Engineer: The target is translation initiation factor IF-3 from Berkelbacteria bacterium: MLINVDGSNLGIMTREQAFFLAYDAGLDIVAVSRTTNPVVARLMDANKERYDQEKKARKQRIKQRSGEVKEIKLTFKISEHDFQTRLRHAERFIARGNQVKLTMRLIGRENAFVTLAKEKFTRFATELGLSLGDVTKQGPRLSTILRSA

The starting design is a 66-residue minibinder: PSLSNIKLENKRIDEERRKITIVWRVKHKGREEVYRFEFYYRSGDPEDLFAAAFRLSKAFIRKELQ

Here is the predicted structure of the unmutated complex.
């Protein structure tokens, strides 16, 4: 199954298909690098990131509101389609530099299944490459803020 | 490979250079690998293009780990 750039019908694809789909989306993949030495990778990324951040920070502070918390509401019985739609919204928030807060209001008997509700939060975070913060429950409402790994 | 083994390490949108950078930290067979992707874009909304880059780079990694 081919992976669609808009996120529908995600599946496994070849390197050639990835380059082709990127081009169709208006993206050119210029560089892909891989390293297995995490100490070296951190040093290399820190030096490049610092340089790039100094050049970018002056411009992006004018254009973006970073640090703002954006809420995404899930339901216990959320459909796969709606789940994917919410993932797409979260990706845009991540692009803006926003933090993502997940909330879910448990209805009736669902309150007996908090562990399953938390599993939906975990899946959402995992799809984004993020981790859950502390999960809190206030009455029927669960919430968490997604954090960097 | 499980998606839980692929973590977003860093991301940047450089609108002046029309460049999107995404860095993934991957844990595979007890080993950590870091993948760095640099995309350029010709036109369009950078947030939409980031979402596409985000998905494509993860799919690329999943295929590389097969």
């Amino acid at each position: 199954m081919l992976i669609n750039v808009d996120g529908s019908n995600l599946g496994i694809m070849t390197r050639e298909q990835a380059f082709f789909l990127a081009y169709d989306a208006g993206l050119d993949i210029v560089a892909v690098s891989r390293t297995t030495n995490p100490v070296v990778a951190r040093l290399m990324d820190a030096n490049k990131e610092r340089y790039d951040q100094e050049k970018k920070a002056r411009k992006q502070r004018i254009k973006q509101r970073s640090g703002e918390v954006k809420e995404i509401k899930l339901t216990f019985k959320i459909s796969e389609h709606d789940f994917q739609t919410r993932l797409r919204h979260a990706e845009r928030f991540i692009a803006r530099g926003n933090q993502v807060k997940l909330t879910m209001r448990l209805i009736g008997r669902e309150n007996a299944f908090v562990t399953l509700a938390k599993e939906k939060f975990t899946r959402f975070a995992t799809e984004l490459g993020l981790s859950l913060g502390d999960v809190t429950k206030q009455g029927p409402r669960l919430s968490t803020i997604l954090r960097s790994a | 490979p499980s998606l839980s083994n692929i973590k977003l390490e860093n991301k940047r949108i450089d609108e002046e250079r029309r460049k999107i950078t995404i860095v993934w930290r991957v844990k595979h067979k007890g080993r950590e690998e870091v993948y760095r992707f640099e995309f350029y874009y010709r036109s369009g909304d950078p947030e939409d293009l980031f979402a596409a880059a985000f998905r494509l780079s993860k799919a690329f990694i999943r295929k590389e780990l097969q």

Where does it sit?

Analyst: Its third strand pairs with the target's D28 to T35 stretch, and its first strand meets target G129 and S131. Its helix lies against target L21, A22, E91, R92, I94 and A95. Structures and effects alike are computed, not measured, with each effect reflecting how a model rates the interface. Each candidate modifies the reference, the best binder so far.

Engineer: What about D48E+A52K+K63Y? Binder D48 forms a salt bridge with target R92, A52 grazes target A25 and L27, and K63 rests on target I12 and M13.

Analyst: The predicted effect is neutral, so the start remains the reference. K52 gains contact with target A25, while E48 loses the bridge and Y63 only brushes target M13. Gains and losses may cancel.

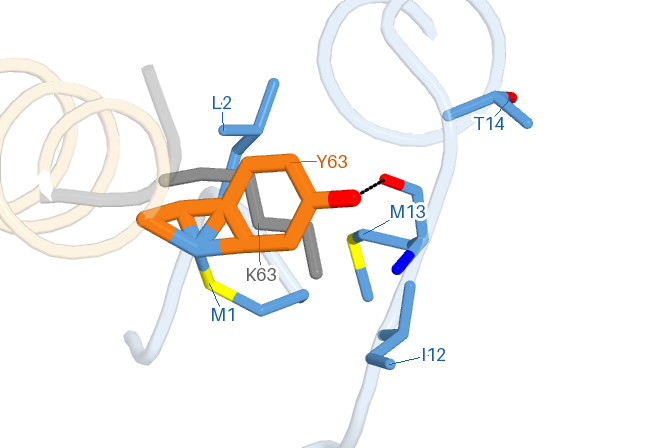
Binder K63Y, old side chain gray and new orange, with target I12, M13 and T14 in blue. In every panel, a dashed line is a polar contact in that particular model; the discussion ignores those that don't recur across predictions.

Engineer: And E32Y+L56P? Binder E32 skims target T35, T36 and P38, while L56 sits against target L21 and A22.

Analyst: This is predicted to destabilize the complex severely, and no reliable placement emerges. Proline probably disrupts the helix and its hydrophobic contact, though E32Y may contribute.

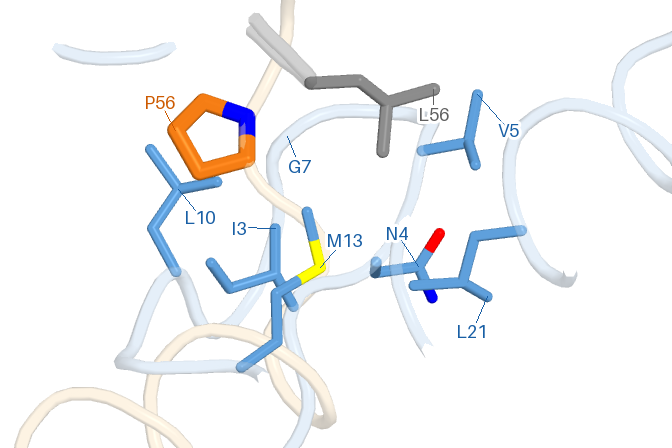
L56P laid onto the reference pose, near target L10, M13 and L21.

Engineer: What does E16M+F54Y do? Binder E16 pairs with target K59, and F54 lies against target E91 and L128.

Analyst: It is predicted to impair binding, and the new contacts are uncertain. Losing a salt bridge or partly burying a hydroxyl could be responsible.

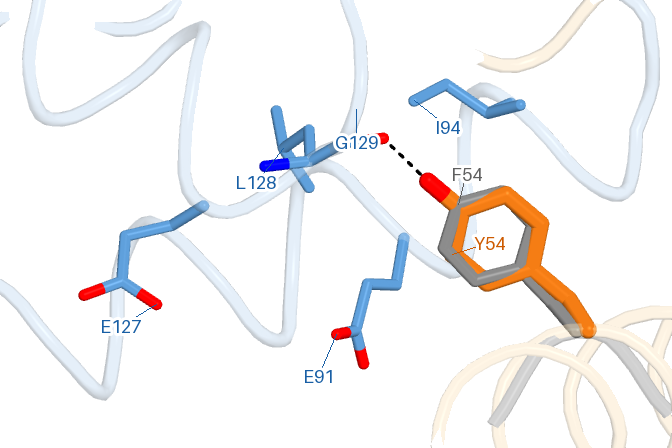
F54Y with target E91, I94 and L128.

Engineer: How about E38N+F60V? Binder E38 makes backbone hydrogen bonds with target V30 and A31, and F60 contacts target R15 and V32.

Analyst: Predicted binding is essentially unchanged, and neither substitution is kept. N38 retains the bond to target A31, while binder V60 grazes target L10 and M13. Strand pairing uses the backbone, which may explain the tolerance at position 38.

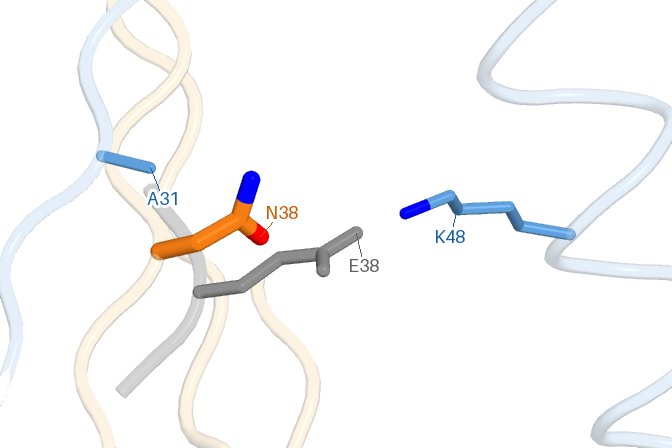
E38N with target A31 and K48.

Engineer: Consider K11G+W24F+A52K. Binder K11 touches target I94 and bonds to its backbone, W24 brushes target L128 and G129, and A52 skims target A25 and L27.

Analyst: The predicted effect is negative, with no dependable pose. A52K also appears in a neutral candidate, so suspicion falls on the others: glycine removes the lysine's contacts and may loosen the strand.

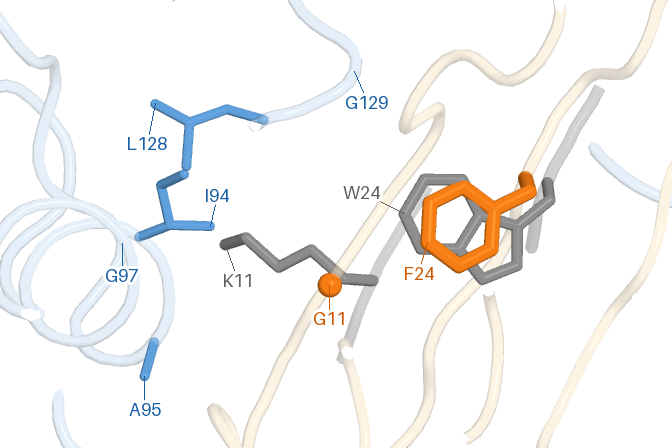
K11G+W24F with target I94, A95, L128 and G129.

Engineer: What happens with E15L+F37S? Binder E15 forms a salt bridge with target K63, and F37 leans on target V32.

Analyst: The complex is predicted to be about as stable, so the reference stays. L15 has no lasting partner, and S37 only grazes target A31 and V32. Neither original contact seems essential.

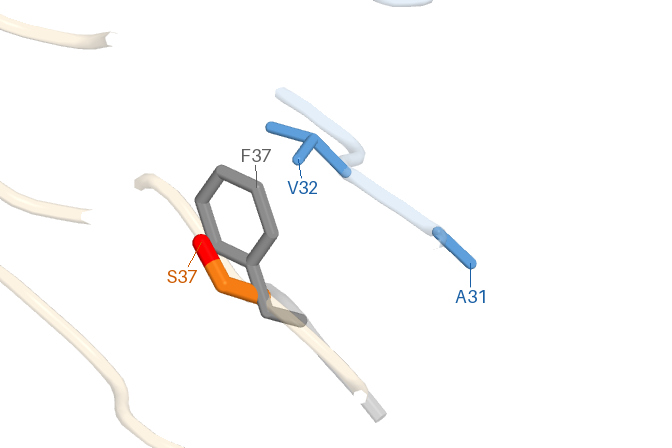
F37S with target A31 and V32.

Engineer: And N10R+F39L+F54R? Binder N10 hydrogen-bonds to target E49, F39 covers target L27 and I29, and F54 meets target E91 and L128.

Analyst: This candidate is predicted to bind worse, and its placement is unresolved. Removing both aromatic rings plausibly costs hydrophobic packing, but N10R cannot be excluded.

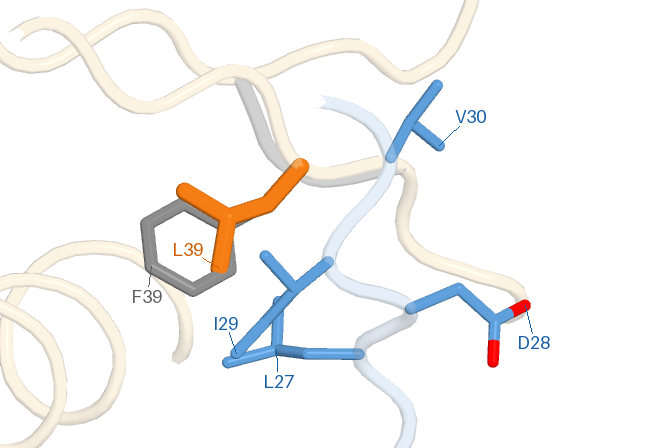
F39L laid onto the reference pose, beside target L27 to V30.

Engineer: What about S4T+I6T+E47P? Binder S4 and I6 lightly touch target T126 and G129, respectively. E47 forms salt bridges with target R92 and R96.

Analyst: These are predicted to destabilize the complex, leaving no trustworthy contacts. Proline removes a charge suited to those arginines, a likely cost, although the threonines may matter too.

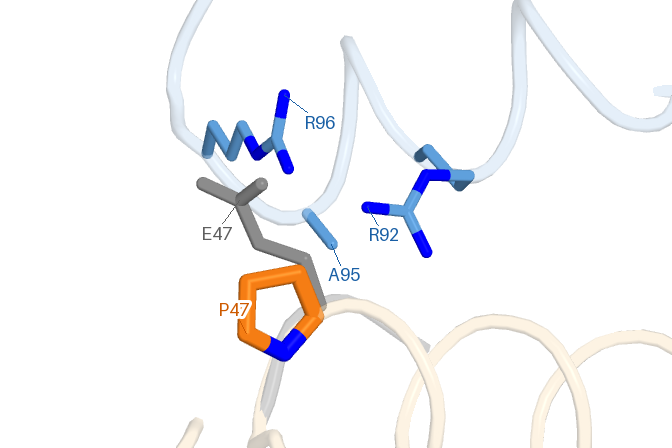
E47P with target R92, A95 and R96.

Engineer: How does K7R+E9L+V34P fare? Binder K7 bonds to target S131, E9 grazes target R42, and V34 pairs its backbone with target T35.

Analyst: It is predicted to bind worse, without a clear pose. Proline lacks the backbone amide hydrogen and fits strands poorly, so disturbed pairing is one plausible cause.

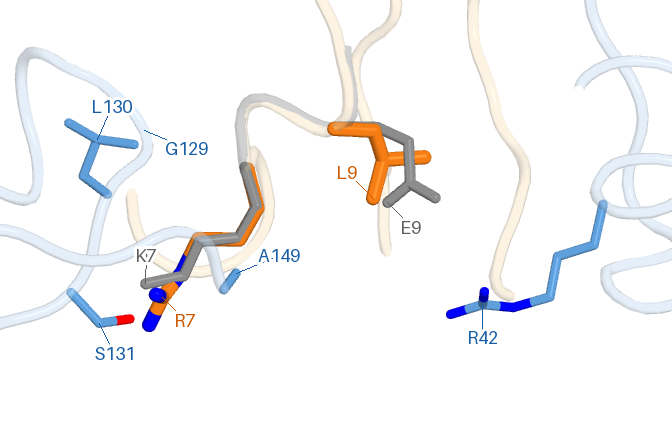
K7R+E9L laid onto the reference pose, with target R42, S131 and A149.

Engineer: And E16R+L56A? Binder E16 bridges to target K59, and L56 contacts target L21 and A22.

Analyst: The predicted effect is negative, and the arrangement is uncertain. Arginine could repel the lysine, while alanine would cover less hydrophobic surface. Either fits the earlier results at these positions.

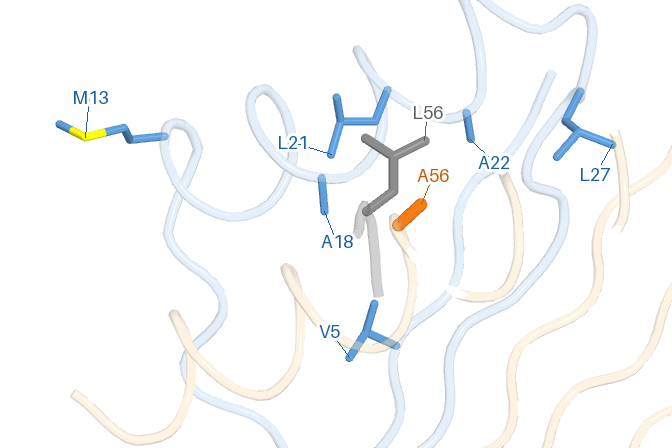
L56A with target A18, L21, A22 and L27.

Engineer: Consider L8M+E9H+K11R. Binder L8 pairs its backbone with target G129, E9 skims target R42, and K11 bonds to target I94's backbone.

Analyst: Together they are predicted to impair binding. No reliable contacts are available to explain why, though the first strand may be sensitive to side-chain shape.

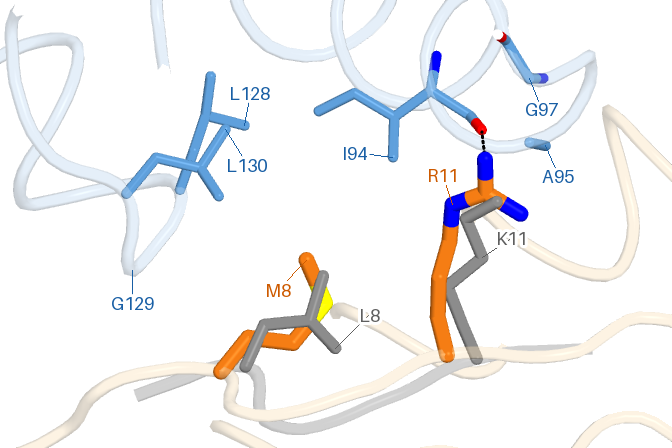
L8M+K11R with target I94, A95, L128 and G129.

Engineer: What of L3M+D14L+R25Y? Binder L3 rests on target E127, D14 brushes target K56, and R25 sits near the like-charged target R42.

Analyst: The set is predicted to destabilize the complex, with no settled pose. The old contacts explain little, though D14 may help offset nearby target lysines.

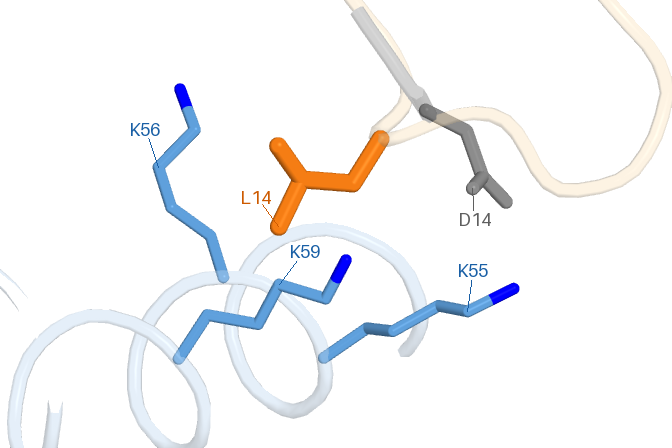
D14L with target K55, K56 and K59.

Engineer: And Y35W+Y40L? Binder Y35 touches and hydrogen-bonds to target R34. Y40 pairs its backbone with target D28 and leans on target V30.

Analyst: The pair is predicted to improve binding, and this candidate becomes the reference. W35 loses the hydrogen bond but spans target V32 and R34, while L40 keeps its predecessor's contacts. The larger ring may cover the strand better, though neither substitution is isolated.

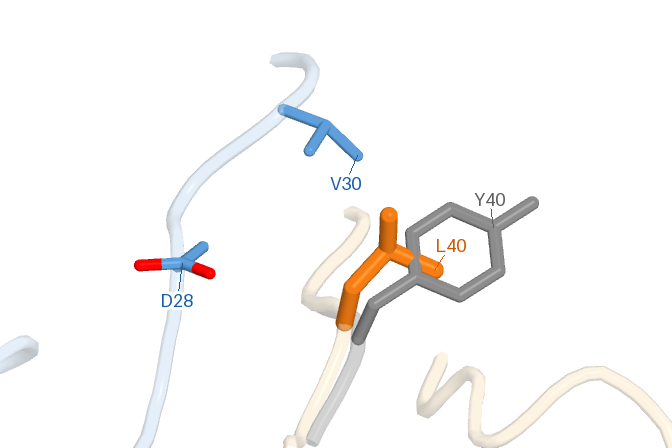
Y40L with target D28 and V30.

Engineer: What about L8N+F50Y? Binder L8 bonds through its backbone to target G129, and F50 lies on target I94 and A95.

Analyst: The predicted effect is strongly negative, and the binder cannot be placed reliably. Both substitutions add polar groups, which may be costly to bury against this nonpolar patch.

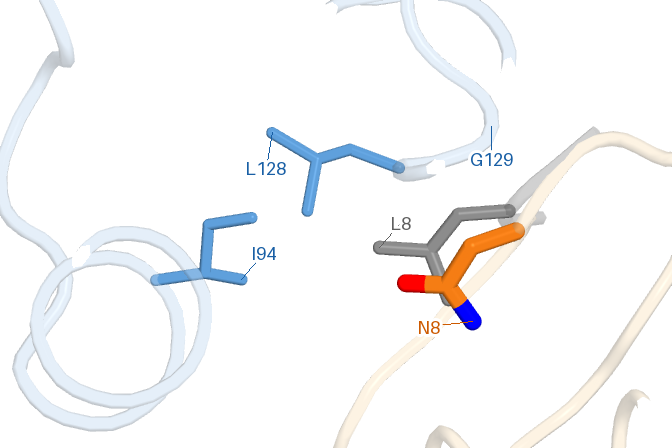
L8N laid onto the reference pose, with target I94, L128 and G129.

Engineer: How about R12E+R36Q+A51V? Binder R12 bridges to target D52 near target K56, R36 bridges to target D45 near target K48, and A51 grazes target E91.

Analyst: This candidate is predicted to bind far better and becomes the reference. E12 merely brushes target K59, Q36 keeps the backbone bond to target S33, and V51 nestles against target E91 and R92. Less repulsion from the lysines and fuller packing may outweigh the lost salt bridges, but the credit cannot be divided.

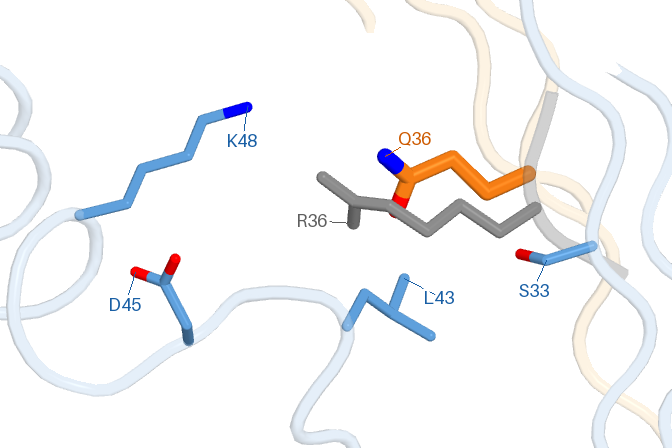
R36Q with target S33, D45 and K48.

Engineer: And N10R+L40Y+S57A? Binder N10 and S57 have no lasting target partners in this reference, while L40 meets target D28 and V30.

Analyst: These are predicted to impair binding greatly, leaving the pose unresolved. Tyrosine 40 is accommodated in the starting design, whereas N10R appears in another unfavorable candidate. Added positive charge is therefore a suspect, but the contacts do not settle it.

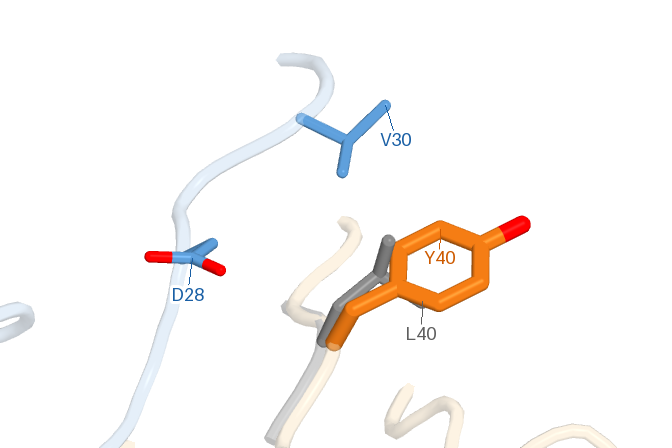
L40Y with target D28 and V30.

Engineer: Which design comes out best overall?

Analyst: The one carrying R12E+Y35W+R36Q+Y40L+A51V, predicted to bind far better than the start, with a confidently modelled interface: PSLSNIKLENKEIDEERRKITIVWRVKHKGREEVWQFEFLYRSGDPEDLFVAAFRLSKAFIRKELQ

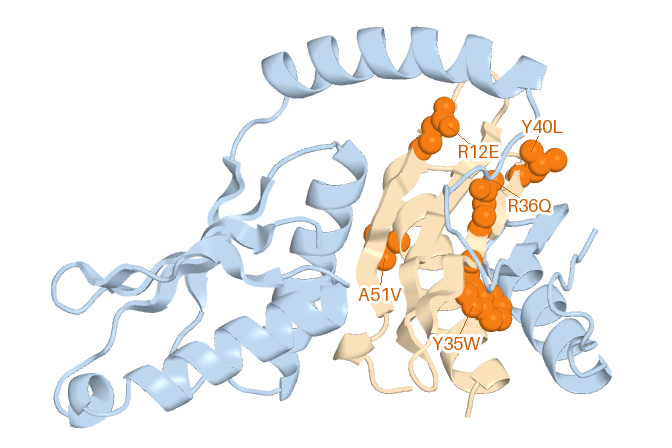
The final complex, target pale blue and binder pale orange, with side chains that differ from the start as orange spheres.

Engineer: What does this target want from a binder?

Analyst: The predictions favor a strand at binder positions 34 to 40 that pairs with target D28 to T35, with hydrophobic W35, F39 and L40 covering target V32, L27, I29 and V30. On the first strand, they favor keeping binder K7, L8 and K11, which hydrogen-bond to target S131, G129 and I94, respectively.

On the helix, they favor nonpolar F50, V51 and F54 against the target's E91 to A95 region and L128, and L56 against target L21 and A22. Acidic binder D45, E47 and D48 complement target R92, with E47 also reaching target R96.

They lean against proline in the pairing strand or helix, polar or smaller replacements at the helix's central hydrophobic contacts, and arginine near target K48, K56 or K59. Because the substitutions come in groups, each single-position preference remains an inference.